# Side-chain requirements of a minibinder against a bacterial methylated-DNA--protein-cysteine methyltransferase

Target sequence: MRLYEMDTPIGRLGLVESARGVIKVLLPGDAFEHPVHAQEARTAAAHQLEEYFAGTRREFTVPLDLDGLTPFRARALHTLSQVPYGETVTYAELAHAAGSPKAVRAAGSACATNPLPLFIPCHRVLRADGSLGGYRGGERAKRFLLALEGINV

Starting binder sequence: MDMEKLKKLSYKEKLEKTLDIMIAYFKAIGISAEEALETIANAKFTEEELEAQAEYKYKLLMRALQ

Structure prediction before any mutation:
């Protein structure tokens, strides 16, 4: 596993990648408890994130390595990956689309434990009243990402 | 650009410098000034968020010039 670090408008991020794809995005304050080798050269995933933060990329095409998910988490993250740039869904809508409309707390947990924020856009999930809800990178980061995408909250 | 000096400017001066940096970045990657202004206008940034964007774009611009 290789770790590439980059400065962004939401703080310093880490990208953990394997030969199969992006394993984890480390938001500011996140830890990664496995051994990694330093990645000095900018990866394809890092390049796409640079374009996203610059406002010139709306979709990602790099491989993602989503191993070890429960069926519900897998469906929730898959549903999230389909929420378009500049659009939002509620936690209830996410739960419903993931096959369990009563599992709103579990949908929130899937967002909070999302291994690949940005690539899987958990920042695009809001409370029913339009308020932000939580985000592992913090409320300011979530607000910034939504603002970048043209969403005023 | 010295981002610490940018923070000491008046609001109007900060906004002008921030927009100049963002437009310079877009031009460097081949986007017209008209498209750059449209892209900037579509975002819903606060002043603080706009400054963070300008700082980020300045870093990208400086790397591209190396």
């Amino acid at each position: 596993m290789r770790l590439y670090e980059m400065d962004t408008p939401i703080g310093r991020l880490g990208l953990v990648e394997s030969a199969r794809g992006v394993i984890k995005v480390l938001l500011p304050g996140d830890a990664f408890e496995h051994p990694v080798h330093a990645q000095e050269a900018r990866t394809a995933a890092a390049h796409q994130l640079e374009e996203y933060f610059a406002g010139t990329r709306r979709e990602f095409t790099v491989p993602l390595d989503l191993d070890g998910l429960t069926p519900f988490r897998a469906r929730a993250l898959h549903t999230l990956s389909q929420v378009p740039y500049g659009e939002t869904v509620t936690y209830a809508e996410l739960a419903h689309a993931a096959g369990s409309p009563k599992a709103v707390r579990a949908a929130g947990s899937a967002c909070a434990t999302n291994p690949l924020p940005l690539f899987i856009p958990c920042h695009r999930v809001l409370r029913a009243d339009g308020s932000l809800g939580g985000y592992r990178g913090g409320e300011r980061a979530k607000r910034f990402l939504l603002a970048l995408e043209g969403i005023n909250v | 650009m010295d981002m610490e000096k940018l923070k000491k400017l008046s609001y109007k001066e900060k906004l002008e410098k921030t927009l100049d940096i963002m437009i310079a970045y877009f031009k460097a990657i081949g986007i017209s000034a008209e498209e750059a202004l449209e892209t900037i206008a579509n975002a819903k940034f606060t002043e603080e968020e706009l400054e963070a964007q300008a700082e980020y774009k300045y870093k990208l611009l400086m790397r591209a010039l190396q």

The site on the target, a bacterial methylated-DNA--protein-cysteine methyltransferase, spans two helical stretches and nearby loops. One stretch carries Glu50, Phe53 and Ala54, and the other Arg140, Arg143, Phe144, Ala147 and Leu148. The loops contribute Thr8, Pro9, Gly55, Thr56 and Gly150 to Asn152.

All substitutions are in the 66-residue binder, and each variant is compared with its parent, the best design so far. Structures and binding effects alike are computed, so experiments might show something different.

## 1. Phe45 to Ala and Arg63 to Ile

Given Phe45 to Ala and Arg63 to Ile, the variant is expected to fall far short of the parent in binding. In the parent, Phe45 rests against target Phe144, Ala147 and Leu148, while Arg63 forms a salt bridge with target Glu50. The variant cannot be placed reliably, and losing either the ring or the charge could be responsible.

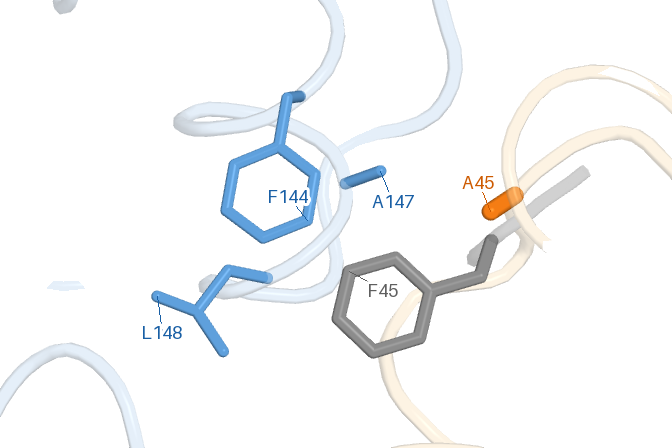
Phe45 to Ala, with the old side chain gray, the new one orange, and target Phe144, Ala147 and Leu148 blue. The close-ups each come from a single predicted structure, whose polar contacts are dashed; some don't hold up in repeat predictions, and the text doesn't count them.

## 2. Ala43 to Leu

After Ala43 to Leu, the binder is predicted to show a large loss in affinity. This loop alanine only grazes target Ala147, Leu148 and Gly150. Leucine may be too bulky for the space, although no dependable structure confirms a clash.

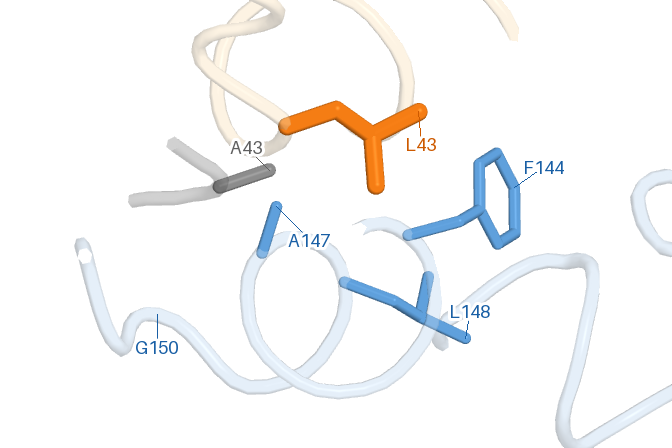
Ala43 to Leu beside target Ala147, Leu148 and Gly150.

## 3. Thr46 to Tyr

For the modelled complex, Thr46 to Tyr is a strongly affinity-reducing change. The parent's loop threonine makes only marginal contact with target Arg143, and the variant's placement is uncertain, so the contacts do not explain the loss.

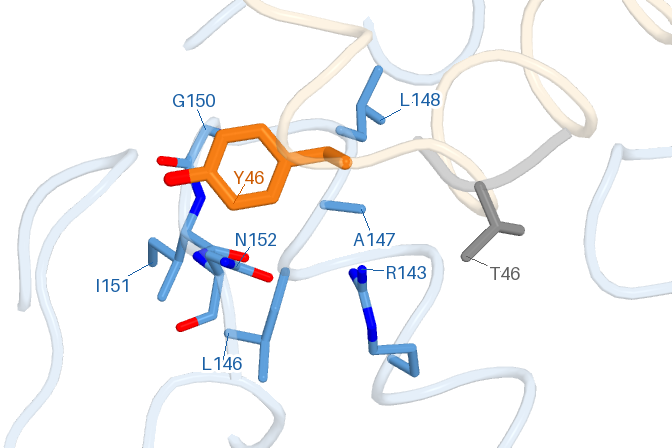
Thr46 to Tyr, overlaid on the parent near target Arg143 and Ala147.

## 4. Phe26 to Tyr and Glu49 to Asp

Phe26 to Tyr with Glu49 to Asp gives a poorer predicted binder than the parent, with no well-defined bound arrangement. Phe26 lies against target Thr56, while Glu49 pairs with target Arg143 and touches Phe144. Aspartate keeps the charge but may be too short for that salt bridge, though this pair does not separate the two effects.

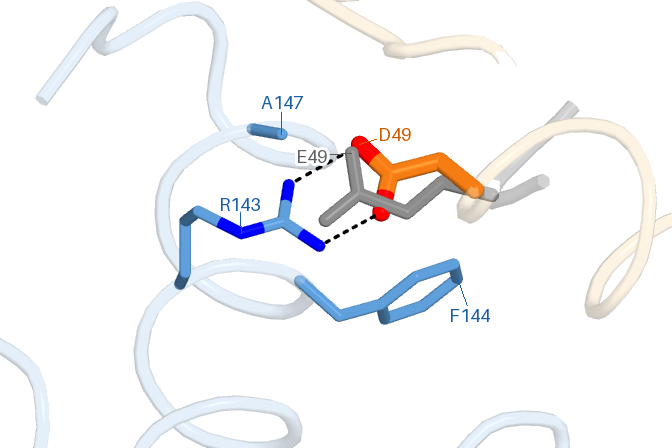
Glu49 to Asp beside target Arg143, Phe144 and Ala147.

## 5. Lys44 to Asp and Glu48 to Trp

Were the binder to take on Lys44 to Asp and Glu48 to Trp, the expected result would be a large loss of binding. Lys44 hydrogen-bonds through its backbone to target Arg143 and Ala147 and lies along Gly150 to Asn152, while Glu48 pairs with target Arg140. No reliable complex emerges, perhaps because aspartate covers less surface or because tryptophan cannot form the salt bridge.

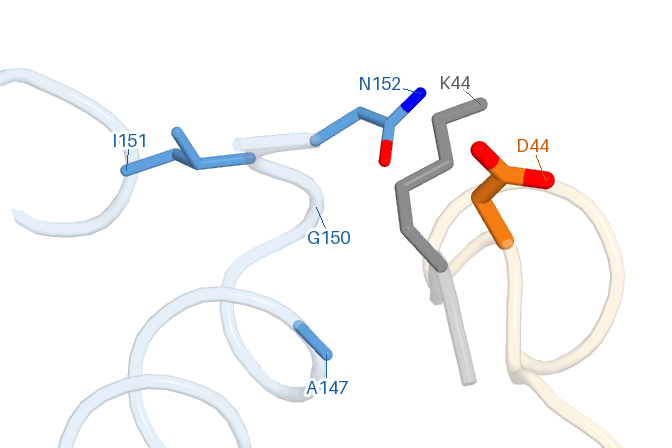
Lys44 to Asp, overlaid on the parent near target Ala147, Gly150, Ile151 and Asn152.

## 6. Ala52 to Ile

The complex bearing Ala52 to Ile is predicted to be much tighter than the parent's. Alanine, on binder helix 4, scarcely reaches target Pro9, whereas isoleucine packs against its ring. The larger hydrophobic side chain probably fills a gap, and this variant becomes the parent.

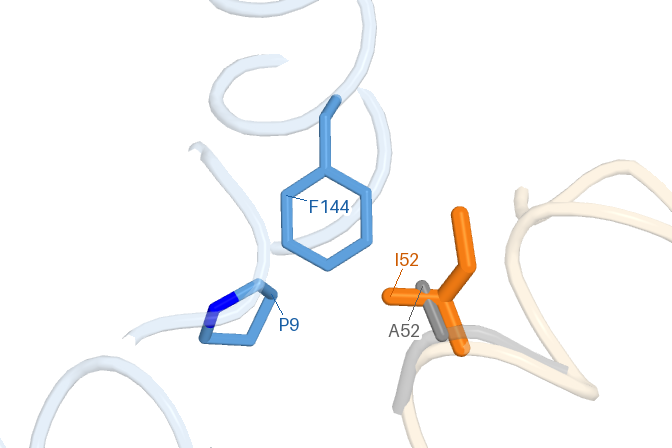
Ala52 to Ile beside target Pro9 and Phe144.

## 7. Glu34 to Pro

Given Glu34 to Pro, the variant is expected to roughly equal the parent in binding. Neither residue, at the start of binder helix 3, keeps a steady contact with the target. The parent is retained.

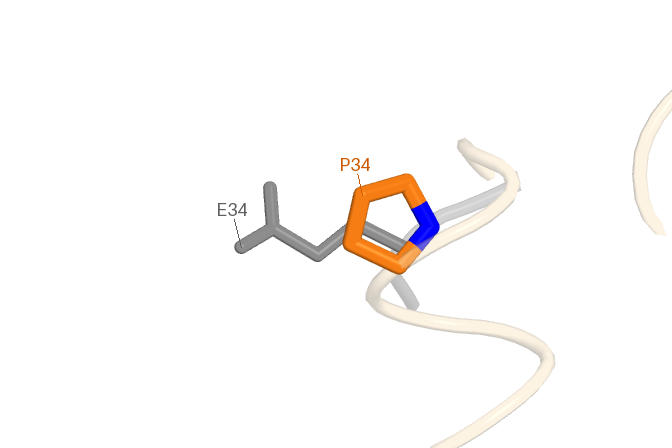
Glu34 to Pro, with no target residue close enough to draw.

## 8. Ala43 to Trp and Glu49 to Arg

After Ala43 to Trp and Glu49 to Arg, predicted affinity drops steeply and the binding mode is unresolved. Tryptophan may crowd target Ala147, Leu148 and Gly150, which alanine just brushes. Arginine replaces an acid resting on target Phe144 and could repel the target's nearby arginines. Either might account for the loss.

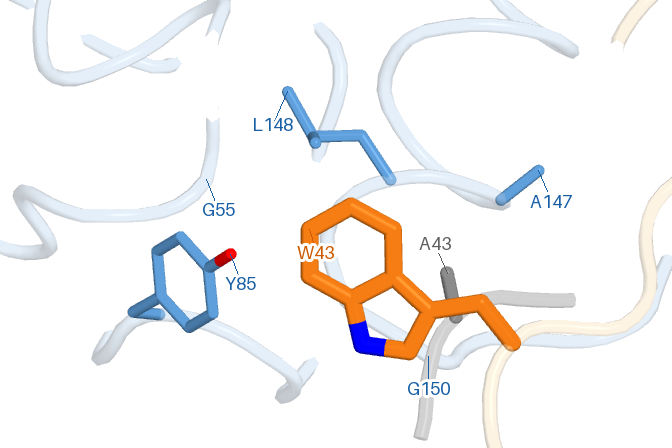
Ala43 to Trp, overlaid on the parent near target Ala147, Leu148 and Gly150.

## 9. Ile52 to Leu and Tyr56 to Ile

For the computed complex, Ile52 to Leu with Tyr56 to Ile sharply reduces affinity. Both parent residues contact target Pro9, and Tyr56 also covers target Thr8 and Phe53. The new contacts are uncertain, but altered branching or the missing aromatic ring could spoil this shared packing.

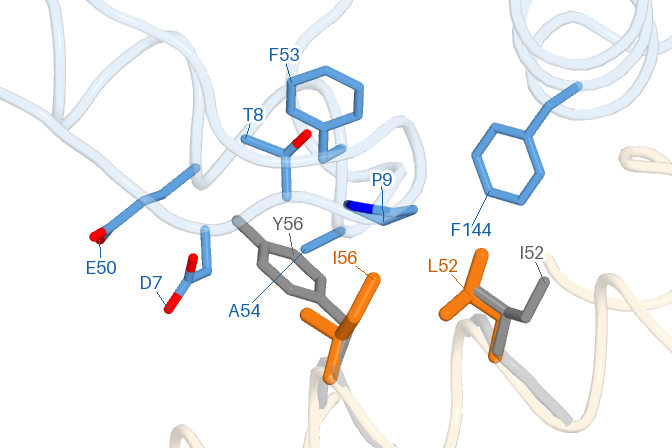
Ile52 to Leu and Tyr56 to Ile, overlaid on the parent near target Thr8, Pro9 and Phe53.

## 10. Phe45 to Asn

Phe45 to Asn gives a far poorer predicted binder, with no trustworthy placement. A small polar amide is an unlikely replacement for a ring seated on target Phe144, Ala147 and Leu148. This single substitution suggests that the patch needs a substantial hydrophobic partner.

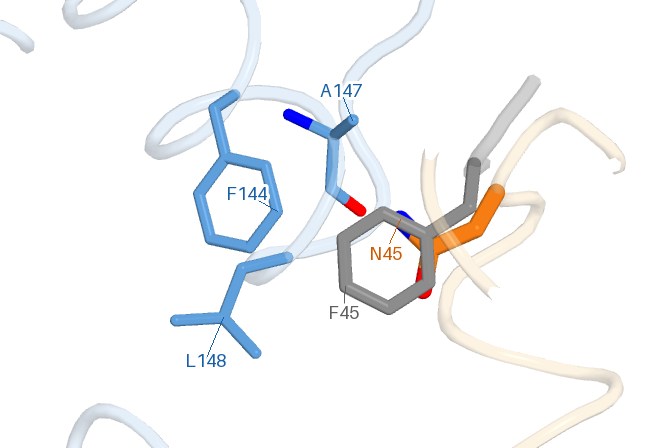
Phe45 to Asn, overlaid on the parent near target Phe144, Ala147 and Leu148.

## 11. Ala33 to Ser and Glu34 to Pro

Were the binder to adopt Ala33 to Ser and Glu34 to Pro, the predicted result would be improved binding. Neither position steadily touches the target, but contacts shift elsewhere. Binder Ala36 meets target Gly55, and binder Lys44 and Lys57 gain hydrogen bonds to target Asn152 and Phe53, respectively. Binder Tyr25 leaves target Ala54, and Lys44 loses its hold on target Ala147.

Proline alone is about neutral in this parent, so the gain appears to need serine, by itself or with proline. Serine often caps a helix and proline suits the first turn, so the pair may stabilize binder helix 3. Both are carried forward.

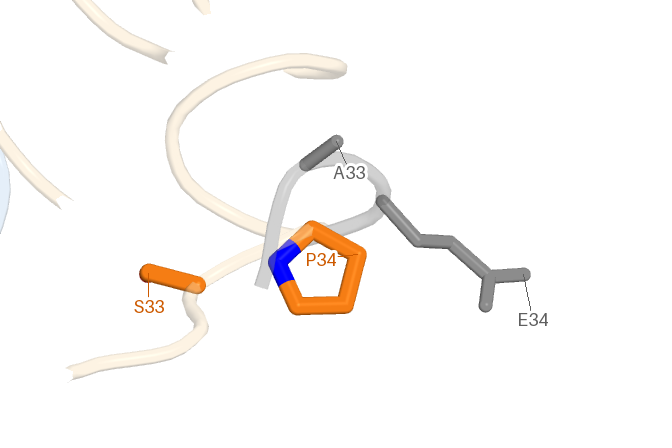
Ala33 to Ser and Glu34 to Pro, with the parent overlaid on the variant and no target residue within drawing range.

## 12. Glu49 to Tyr and Gln53 to Met

The complex bearing Glu49 to Tyr and Gln53 to Met is predicted to be much looser, and its geometry is uncertain. Both parent residues touch target Phe144, and Glu49 pairs with target Arg143. Losing that salt bridge is a plausible cause, although methionine may contribute.

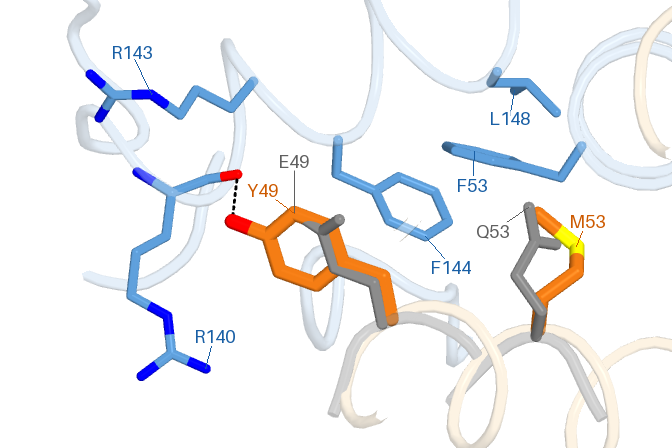
Glu49 to Tyr and Gln53 to Met beside target Phe53, Arg143 and Phe144.

## 13. Lys44 to Tyr and Tyr56 to Ile

Given Lys44 to Tyr and Tyr56 to Ile, the variant is expected to bind far less well, and it finds no clear placement. Lys44 makes backbone hydrogen bonds to target Arg143 and Asn152, while Tyr56 covers target Thr8, Pro9 and Phe53. A second loss involving Ile56 suggests that the ring matters, but neither variant isolates it.

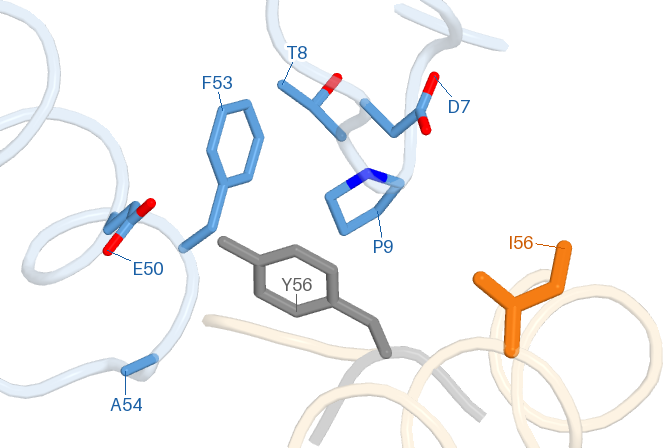
Tyr56 to Ile, overlaid on the parent near target Thr8, Pro9 and Phe53.

## 14. Glu49 to Phe and Arg63 to His

After Glu49 to Phe and Arg63 to His, the binder shows a large computed loss in affinity. The parent residues form salt bridges with target Arg143 and Glu50, respectively. The new contacts cannot be assigned, but phenylalanine is uncharged and histidine mostly so, which presumably removes both bridges.

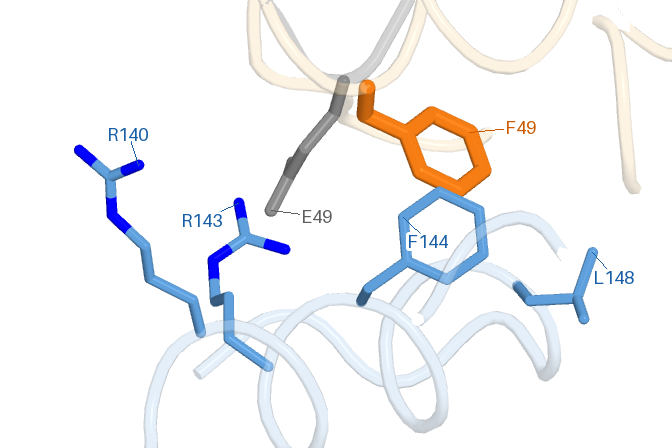
Glu49 to Phe, overlaid on the parent near target Arg140, Arg143 and Phe144.

## 15. Glu49 to Arg

For the modelled complex, Glu49 to Arg alone is a strongly affinity-reducing change, leaving no dependable structure. It removes the acid paired with target Arg143 and probably brings like charges together. Since aspartate, tyrosine and phenylalanine also appear here only in poorer variants, both the charge and the reach of glutamate may matter.

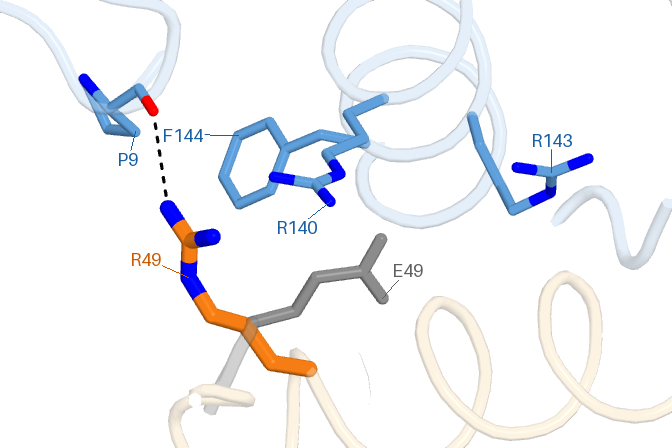
Glu49 to Arg beside target Arg140, Arg143 and Phe144.

## 16. Leu60 to His

Leu60 to His gives a much poorer predicted binder than the parent. Leucine sits against target Ala54, and a polar, flat imidazole may suit that small nonpolar surface badly. The variant's position is too uncertain to confirm this.

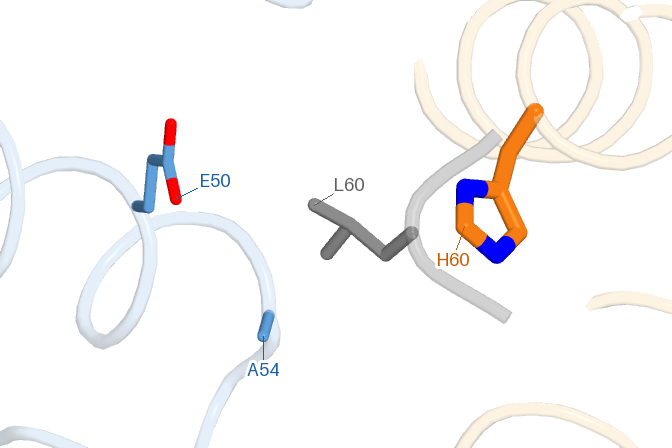
Leu60 to His, overlaid on the parent near target Glu50 and Ala54.

## 17. Gln53 to Tyr

Were the binder to take on Gln53 to Tyr, the expected result would be an improvement in binding. Tyrosine keeps glutamine's contact with target Phe144 and adds hydrogen bonds to the backbone of target Phe53 and Ala54. Its ring and hydroxyl thus appear to link the two halves of the site.

Elsewhere, binder Thr39 meets target Gly55, and binder Lys44 regains target Ala147 while losing its hydrogen bond to Asn152. Binder Ile31 leaves target Thr56, and binder Lys57 loses its bond to target Phe53. This variant becomes the parent.

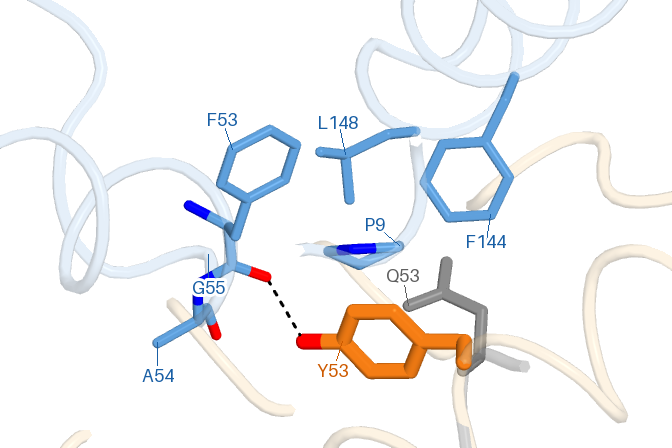
Gln53 to Tyr beside target Phe53, Ala54 and Phe144.

## 18. Phe26 to Tyr and Lys57 to Ile

The complex bearing Phe26 to Tyr and Lys57 to Ile is predicted to be tighter than the parent's. Tyr26 stays against target Thr56 and adds a hydrogen bond to the backbone of target Ala54. Ile57 packs against that same alanine, which lysine only skims. Binder Leu60 gains contact with target Glu50, while binder Thr39 leaves target Gly55.

Either substitution could supply the gain, and both are kept. The result hints that Asp49 is the liability in variant 4, although the parents differ.

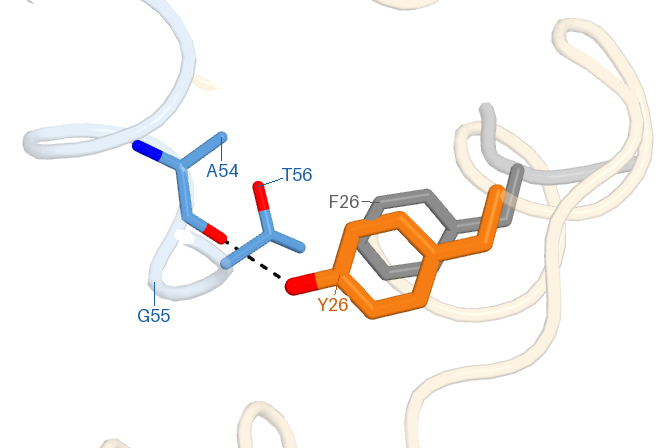
Phe26 to Tyr beside target Ala54, Gly55 and Thr56.

## 19. Glu47 to Asp

Given Glu47 to Asp, the variant is expected to bind about as well as the parent. The charge is preserved, and neither side chain has a lasting contact with the target. The substitution is not kept.

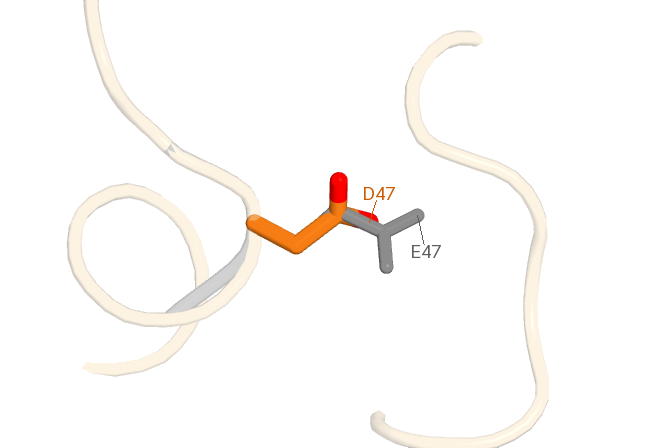
Glu47 to Asp, with no target residue near enough to show.

## The final design and what the target favors

The best design is variant 18, which combines Phe26 to Tyr, Ala33 to Ser, Glu34 to Pro, Ala52 to Ile, Gln53 to Tyr and Lys57 to Ile. It is predicted to bind far better than the starting design, through a confidently modelled interface.

Final binder sequence: MDMEKLKKLSYKEKLEKTLDIMIAYYKAIGISSPEALETIANAKFTEEELEIYAEYIYKLLMRALQ

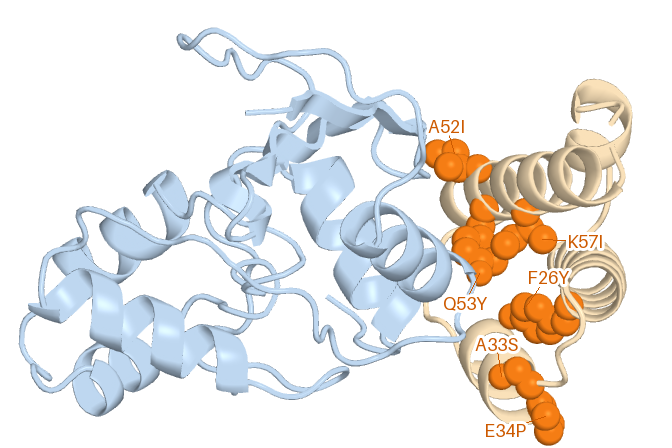
The final complex, with the target pale blue, the binder pale orange and the substituted side chains as orange spheres.

The predictions favor a closely fitted hydrophobic center. Binder Phe45 covers target Phe144, Ala147 and Leu148, while binder Ile52 and Tyr56 meet target Pro9. Aliphatic side chains at binder positions 57 and 60 lie against target Ala54 and Glu50. Tyrosines at binder positions 53 and 26 combine packing with hydrogen bonds to the target backbone, although only Tyr53 is tested alone.

Around this center, the favored design keeps complementary charges, pairing binder Glu48, Glu49 and Arg63 with target Arg140, Arg143 and Glu50, respectively. The evidence is strongest for Glu49. It also keeps the backbone hydrogen bonds of binder Lys44, and Ser33 with Pro34 appears to help indirectly.

In the binder, the predictions argue against bulky residues at loop positions 43 and 46, small or polar replacements for Phe45, histidine at position 60, reversing the charge at position 49 and, less certainly, removing the ring at position 56.